# Reading a minibinder's interface with a sulfurtransferase

The target is a sulfurtransferase from Gammaproteobacteria, or possibly one domain of it: MQNTSPMMTENLDLPEGYEDWNEQQALQTAEEEGIEMTDAHWEVVYFLRNHCKAKGASCSARHVIKALSDRFADRGGKRYLYRLFPHGPVYQACKIAGLPLPPSTTDLSFGSVH

The starting design is a minibinder of 67 residues: SEEEAIREVLRLFEEARRRGIVSYKKPEDFIDLYRFFRKRSKSAREAIRRLRRMLRIRERALREAAQ

Backbone model:
């Protein structure tokens, strides 16, 4: 139904559900996490989505935190990120960004309802 | 008024869709996004400003990804 044409244009291993994400889902997830989304949060979320798209489906937690810390170093790096995402910038930002959680901890189930 | 705000949101949606910034298929989904901002804003004008800023951030991210 969705694809009479096979996914022949799949140049990269897009993260699961990457194209199904939208800002409504992000805001719902942020609310569940107790986070009020600000411009700073959106900057992180969109950067993270671009990073994981470029790196493919399995992006390690170490690569994610390094990429975020480097990108936002001028704002305070890890301290800034933990201020935005108090319960873990990789965990919370990936959940809000609609990305698979890195395999570092657990990949148990959906973080939120779709 | 809220009706005026919805009109502005719809104009914003059409512009963003035409420019390829968003992929929302239904205007109702974009209006729901506005309503989410509105609940957390002091005024409709502030909600629209937040929405515009988010779209600008999204547009910048898309440009960076596309080069």
């Amino acid at each position: 139904m969705q694809n009479t044409s096979p996914m022949m244009t799949e140049n990269l291993d897009l993260p699961e559900g990457y194209e199904d994400w939208n800002e409504q889902q992000a805001l719902q997830t942020a609310e569940e996490e107790g986070i009020e989304m600000t411009d700073a949060h959106w900057e992180v979320v969109y950067f993270l989505r671009n990073h994981c798209k470029a790196k493919g489906a399995s992006c390690s937690a170490r690569h994610v935190i390094k990429a975020l810390s480097d990108r936002f170093a001028d704002r305070g790096g890890k301290r800034y990120l933990y201020r935005l995402f108090p319960h873990g910038p990789v965990y919370q930002a990936c959940k809000i960004a609609g990305l698979p959680l890195p395999p570092s901890t657990t990949d148990l189930s959906f973080g939120s309802v779709h | 008024s809220e009706e005026e705000a919805i009109r502005e949101v719809l104009r914003l949606f059409e512009e963003a869709r035409r420019r390829g910034i968003v992929s929302y298929k239904k205007p109702e989904d974009f209006i729901d996004l506005y309503r989410f901002f509105r609940k957390r804003s002091k005024s409709a004008r502030e909600a629209i400003r937040r929405l515009r800023r988010m779209l600008r951030i999204r547009e910048r991210a898309l440009r960076e990804a596309a080069q």

The site is mostly helical and rich in acids. The binder's helix 3 lies against the target's aromatic W42 and Y46, with E23, D39 and E43 around them. Its helix 2 meets the target's L27, and a binder loop reaches the target's N22 and E23.

Every structure and binding outcome here comes from prediction, and none from measurement. Each trial makes a swap in the baseline, meaning the best design so far.

## 1. D32G

The binder's D32, in helix 2, only grazes the target's Q24. Would you call D32G a gain or a loss for binding?

The prediction is a wash, so the baseline stands. Glycine grazes Q24 too, although the binder's L33 loses touch with the target's L27. The aspartate seems to contribute little.

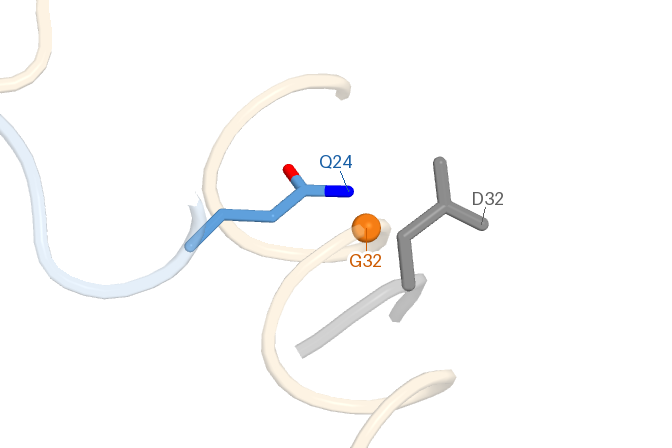
D32G beside the target's Q24, with the old side chain in gray, the new one in orange and target residues in blue. The close-ups each come from a single predicted structure, whose polar contacts are dashed; some don't hold up in repeat predictions, and the text doesn't count them.

## 2. L33A

Next along helix 2, the binder's L33 rests against the target's E23 and L27. Does L33A bind more tightly or more loosely than the baseline?

More tightly, the prediction says, and L33A joins the baseline. The alanine sits against the target's Q24 instead. A smaller side chain may let the helix settle more comfortably, and alanine itself suits a helix well.

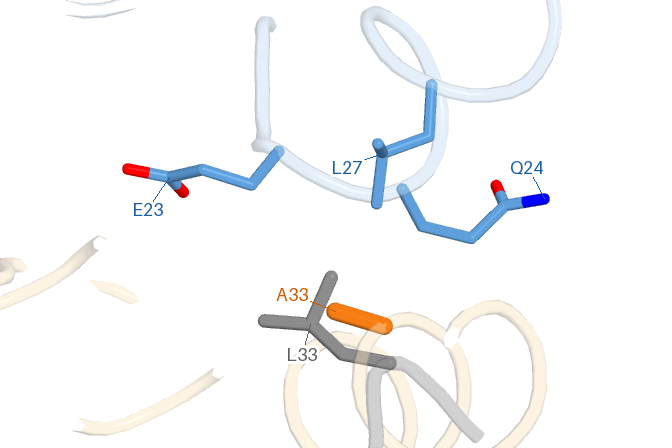
L33A with the target's E23, Q24 and L27.

## 3. I57L

The binder's I57, in helix 3, nestles among the target's D39, W42, E43 and Y46. Should we worry that I57L might wreck binding?

Yes, binding is predicted to worsen greatly, so isoleucine stays. Leucine keeps D39 and Y46 but loses W42 and E43. The two side chains have the same atoms, but isoleucine branches nearer the backbone, a shape that probably fits this spot better.

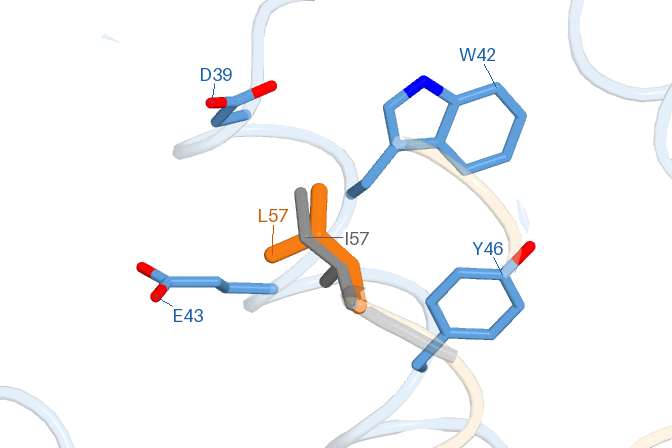
I57L among the target's D39, W42, E43 and Y46.

## 4. R58K

The binder's R58, in helix 3, leans on the target's E23 and Y46 and forms a salt bridge with E23. Does R58K raise, lower or preserve binding?

It is predicted to preserve it, and the baseline is unchanged. Lysine retains the salt bridge and the contact with Y46. Either long, positive side chain appears able to do the job.

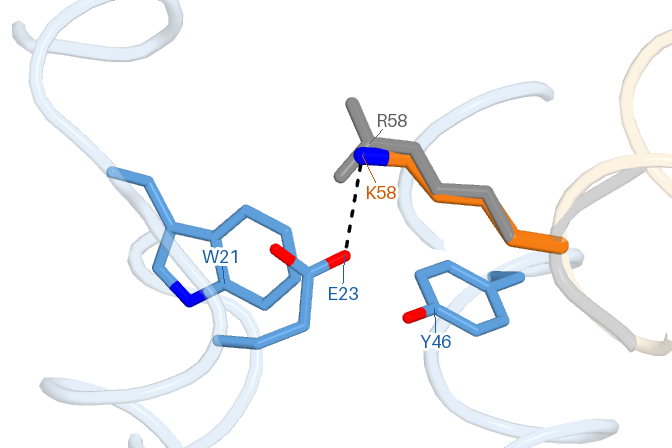
R58K near the target's W21, E23 and Y46.

## 5. Y24K

The binder's loop residue Y24 lies against the target's N22 and E23 and hydrogen bonds to E23, including its backbone. With Y24K, is binding tightened or loosened?

Seemingly neither, in the prediction, so tyrosine remains. Lysine forms a salt bridge with the target's E19 instead. The binder's K25 gains a hydrogen bond to the target's W21 backbone, and its D29 gains one to the target's N22, while its A33 leaves the target's Q24. The new contacts may offset the lost ones.

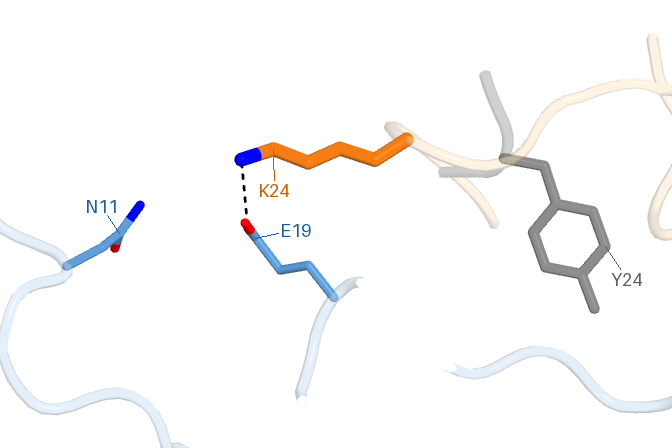
Y24K with the target's N11 and E19, the old binder laid onto the new pose.

## 6. A61F

In helix 3, the binder's A61 touches the target's Y46 and makes a backbone hydrogen bond to the target's N50. Is A61F a gain or a loss, in your view?

It is a predicted gain, and the baseline now carries L33A+A61F. Phenylalanine keeps both contacts and extends to the target's E43 and F47. Its ring probably covers aromatic surface that alanine cannot reach. Elsewhere, the binder's D29 gains a hydrogen bond to the target's N22, and its D32 leaves the target's Q24.

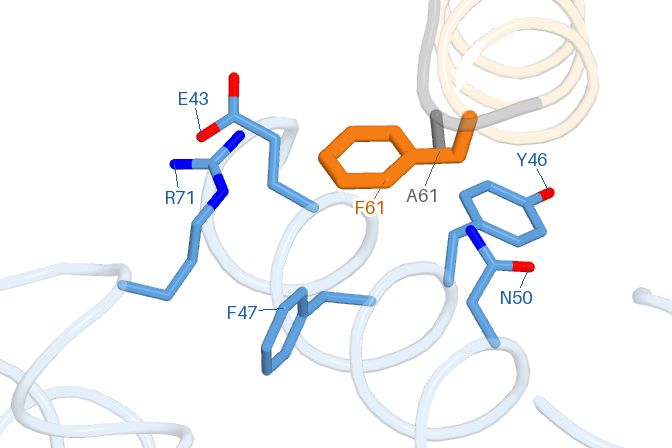
A61F with the target's E43, Y46, F47, N50 and R71.

## 7. F61T

The binder's F61 now lies across the target's E43, Y46 and F47. Will F61T hold the target more tightly or more loosely?

Far more loosely, by prediction, so phenylalanine stays. Threonine keeps E43, Y46 and the backbone bond to N50 but misses F47. The binder's K25 also loses a salt bridge with the target's D20. Like alanine, threonine is probably too short for this patch, and it is less at home in a helix.

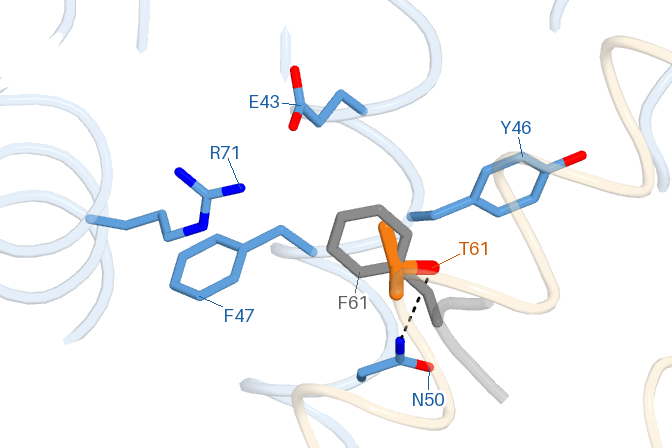
F61T with the target's E43, Y46, F47, N50 and R71.

## 8. Y24T

Back in the loop, the binder's Y24 still contacts the target's N22 and hydrogen bonds to its E23. Is Y24T cause for concern?

Yes, predicted binding drops sharply, and the swap is set aside. Threonine merely brushes N22, and the salt bridge from the binder's K25 to the target's D20 disappears. Lysine can reach another partner from this position, whereas threonine seems too short to replace what tyrosine provides.

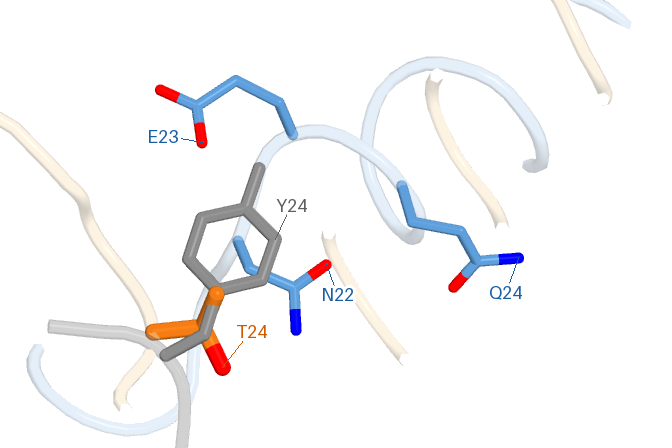
Y24T near the target's N22, E23 and Q24.

## 9. R58K

The binder's R58 still pairs with the target's E23 and rests on its Y46. With F61 now a helical turn away, does R58K raise, lower or preserve binding?

The computed result is about level, so arginine stays. Lysine keeps the same contacts, suggesting that charge and reach are what count. Among other shifts, the binder's K39 gains a salt bridge with the target's E31, while its E64 loses one with the target's R71.

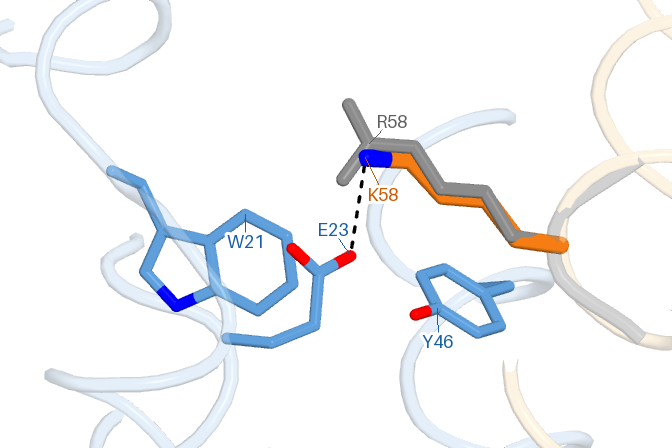
R58K beside the target's W21, E23 and Y46.

## 10. A33Y

The binder's A33 sits against the target's Q24. Does A33Y tighten or loosen binding?

It loosens predicted binding greatly, and alanine is kept. The variant cannot be placed reliably on the target, so its contacts are unknown. Crowding by the large ring is a plausible cause, in keeping with alanine outdoing leucine.

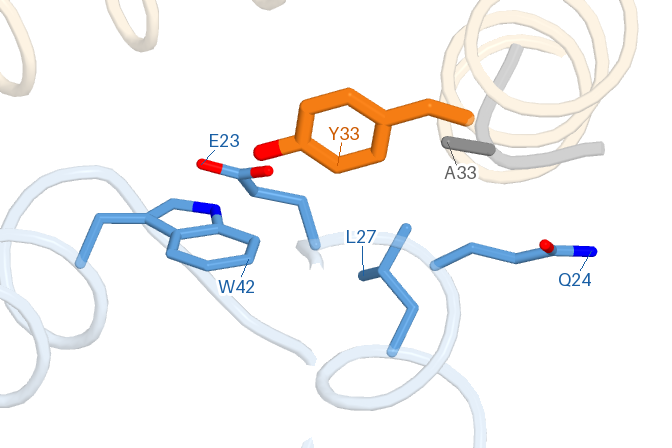
A33Y with the target's E23, Q24, L27 and W42.

## 11. A33N

A33N puts a polar amide where the binder's alanine meets the target's Q24. Would you expect a gain or a loss?

The prediction is a heavy loss, leaving the baseline as it is. Asparagine hydrogen bonds to the backbone of Q24, but the binder's K25 and D29 lose their links to the target's D20 and N22. Even this modest increase in size may disturb the fit, and a new hydrogen bond does not guarantee a better interface.

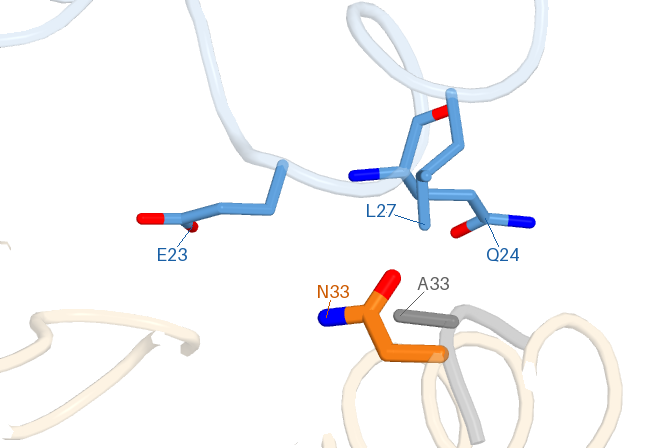
A33N near the target's E23, Q24 and L27.

## 12. R58H

The binder's R58 spans the target's E23 and Y46. Does R58H bind more tightly or more loosely than the baseline?

Much more loosely, as modelled, so the swap is dropped. Histidine keeps Y46 but loses E23, salt bridge included, and the binder's D29 loses its hydrogen bond to the target's N22. Shorter and mostly uncharged at neutral pH, histidine probably lacks what arginine and lysine share.

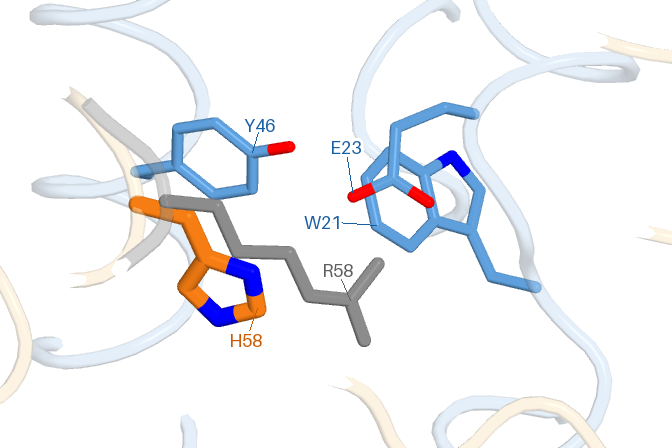
R58H with the target's W21, E23 and Y46.

## 13. R40E

The binder's R40, in helix 2, forms a salt bridge with the target's E31. Should we fear the charge reversal in R40E?

No, predicted binding hardly moves, and the baseline stands. The glutamate ends up against the target's E36, a like charge. However, the binder's K39 takes over the bridge to E31, and its F36 and F37 gain contacts with the target's Q28 and W42. These changes may compensate, though the binder's E64 also loses its bridge to the target's R71.

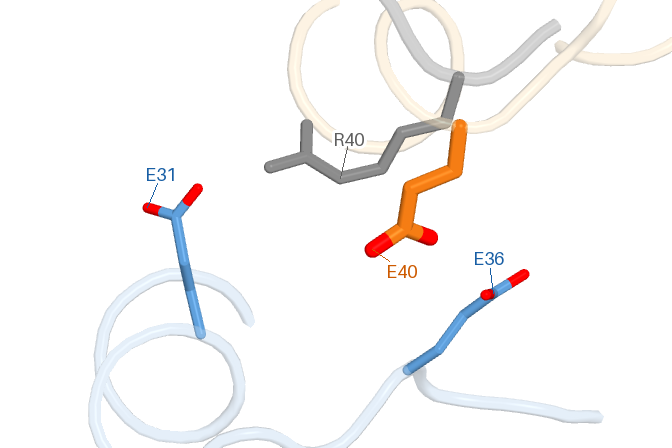
R40E near the target's E31 and E36.

## 14. I57L

The binder's I57 still sits among the target's D39, W42, E43 and Y46. With F61 now beside it, does I57L raise, lower or preserve binding?

It lowers predicted binding steeply, and isoleucine stays. Leucine keeps W42 this time but again loses E43. The same result in both backgrounds suggests that shape matters here as well as hydrophobicity.

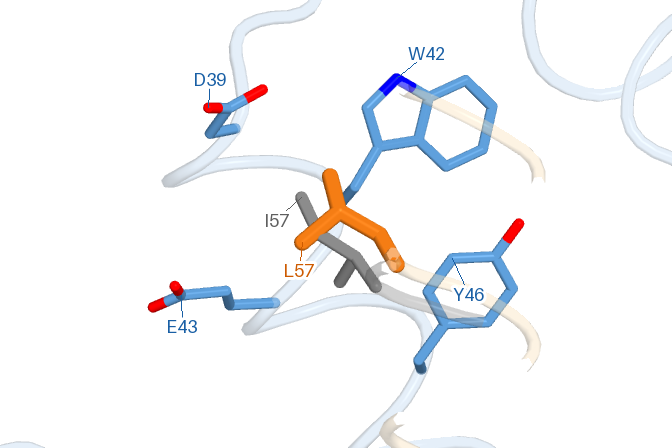
I57L with the target's D39, W42, E43 and Y46.

## 15. R60H

The binder's R60, in helix 3, forms a salt bridge with the target's E43. With R60H, is binding tightened or loosened?

Neither, by the look of the prediction, so arginine remains. Histidine gives up the bridge and only skims the target's R71. This bridge seems dispensable, perhaps because water competes well for its charges.

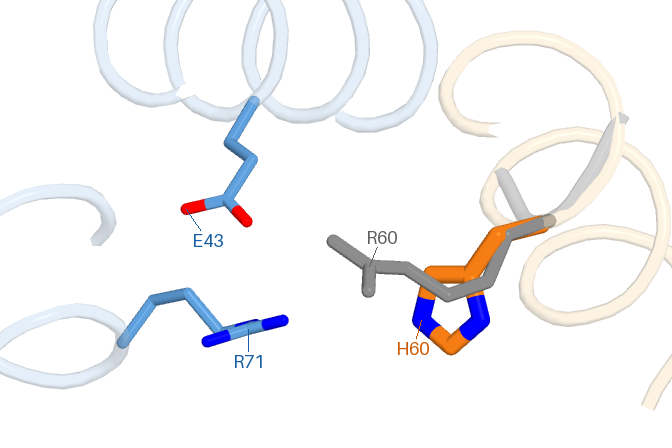
R60H near the target's E43 and R71.

## 16. R53Y

The binder's R53, in helix 3, lies against the target's D39 and forms a salt bridge with it. Is R53Y a gain or a loss?

It is a large predicted loss, and arginine is retained. No dependable bound arrangement emerges, so the new contacts cannot be read. Losing the charge pair may be responsible, though the ring's bulk could also matter.

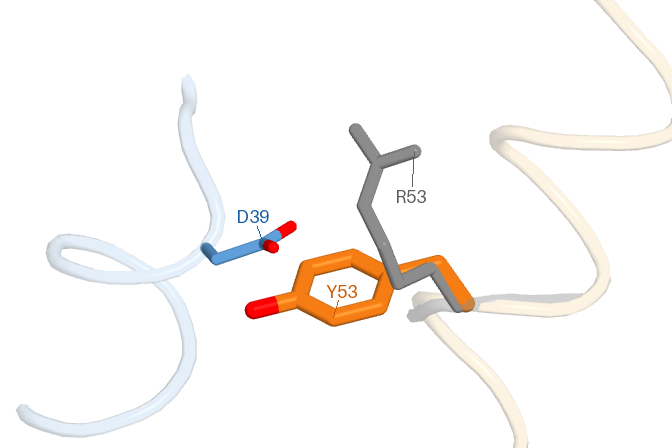
R53Y beside the target's D39, with the variant laid onto the earlier design's pose.

## 17. F13I

The binder's F13, in helix 1, has no lasting contact with the target. Will F13I bind more tightly or more loosely?

More loosely, the prediction says, so phenylalanine stays. Isoleucine makes no lasting contact either, so direct contacts cannot explain the result. However, the binder's Y24 loses its hold on the target's N22 and E23 backbone, and its K25 loses the target's D20. F13 may support that loop from within the binder.

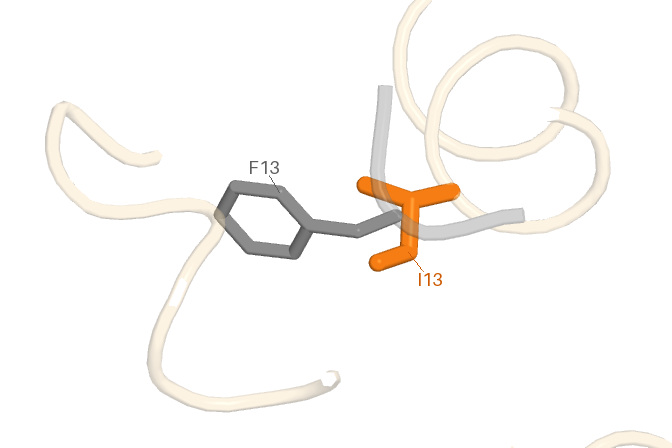
F13I, with no target residue close enough to be drawn.

## What this target wants from a binder

The best design carries L33A+A61F and is predicted to bind far better than the start, with a confidently modelled interface: SEEEAIREVLRLFEEARRRGIVSYKKPEDFIDAYRFFRKRSKSAREAIRRLRRMLRIRERFLREAAQ

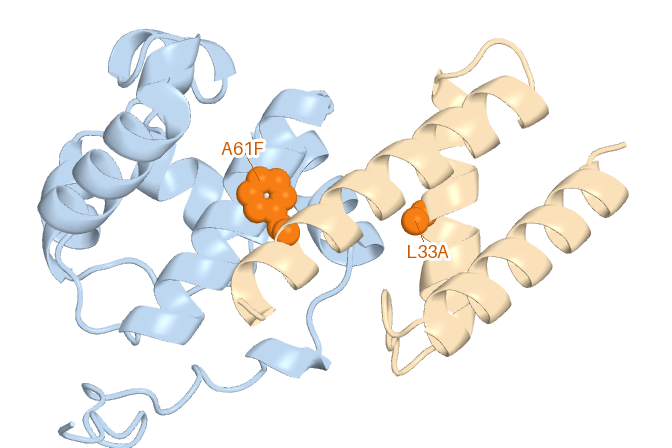
The final complex, with the target in pale blue, the binder in pale orange and the side chains that differ from the start as orange spheres.

The predictions favor a closely fitted helix 3. The binder's position 57 needs isoleucine over leucine against the target's W42, E43 and Y46, while position 61 does best with phenylalanine reaching the target's F47. Position 58 wants a long positive side chain, arginine or lysine, for the target's E23. Position 53 is best left as arginine facing the target's D39.

On the binder's helix 2, they favor a small alanine at position 33 against the target's Q24. Loop position 24 needs reach, supplied by tyrosine or, through different contacts, lysine. The binder's F13 is worth keeping despite lying off the interface, while positions 32, 40 and 60 tolerate the swaps tried.

The predictions argue against larger side chains at the binder's position 33, threonine at 24 or 61, histidine at 58 and tyrosine at 53. On this acidic surface, some salt bridges appear to matter far more than others, and a good fit can be worth more than an extra contact.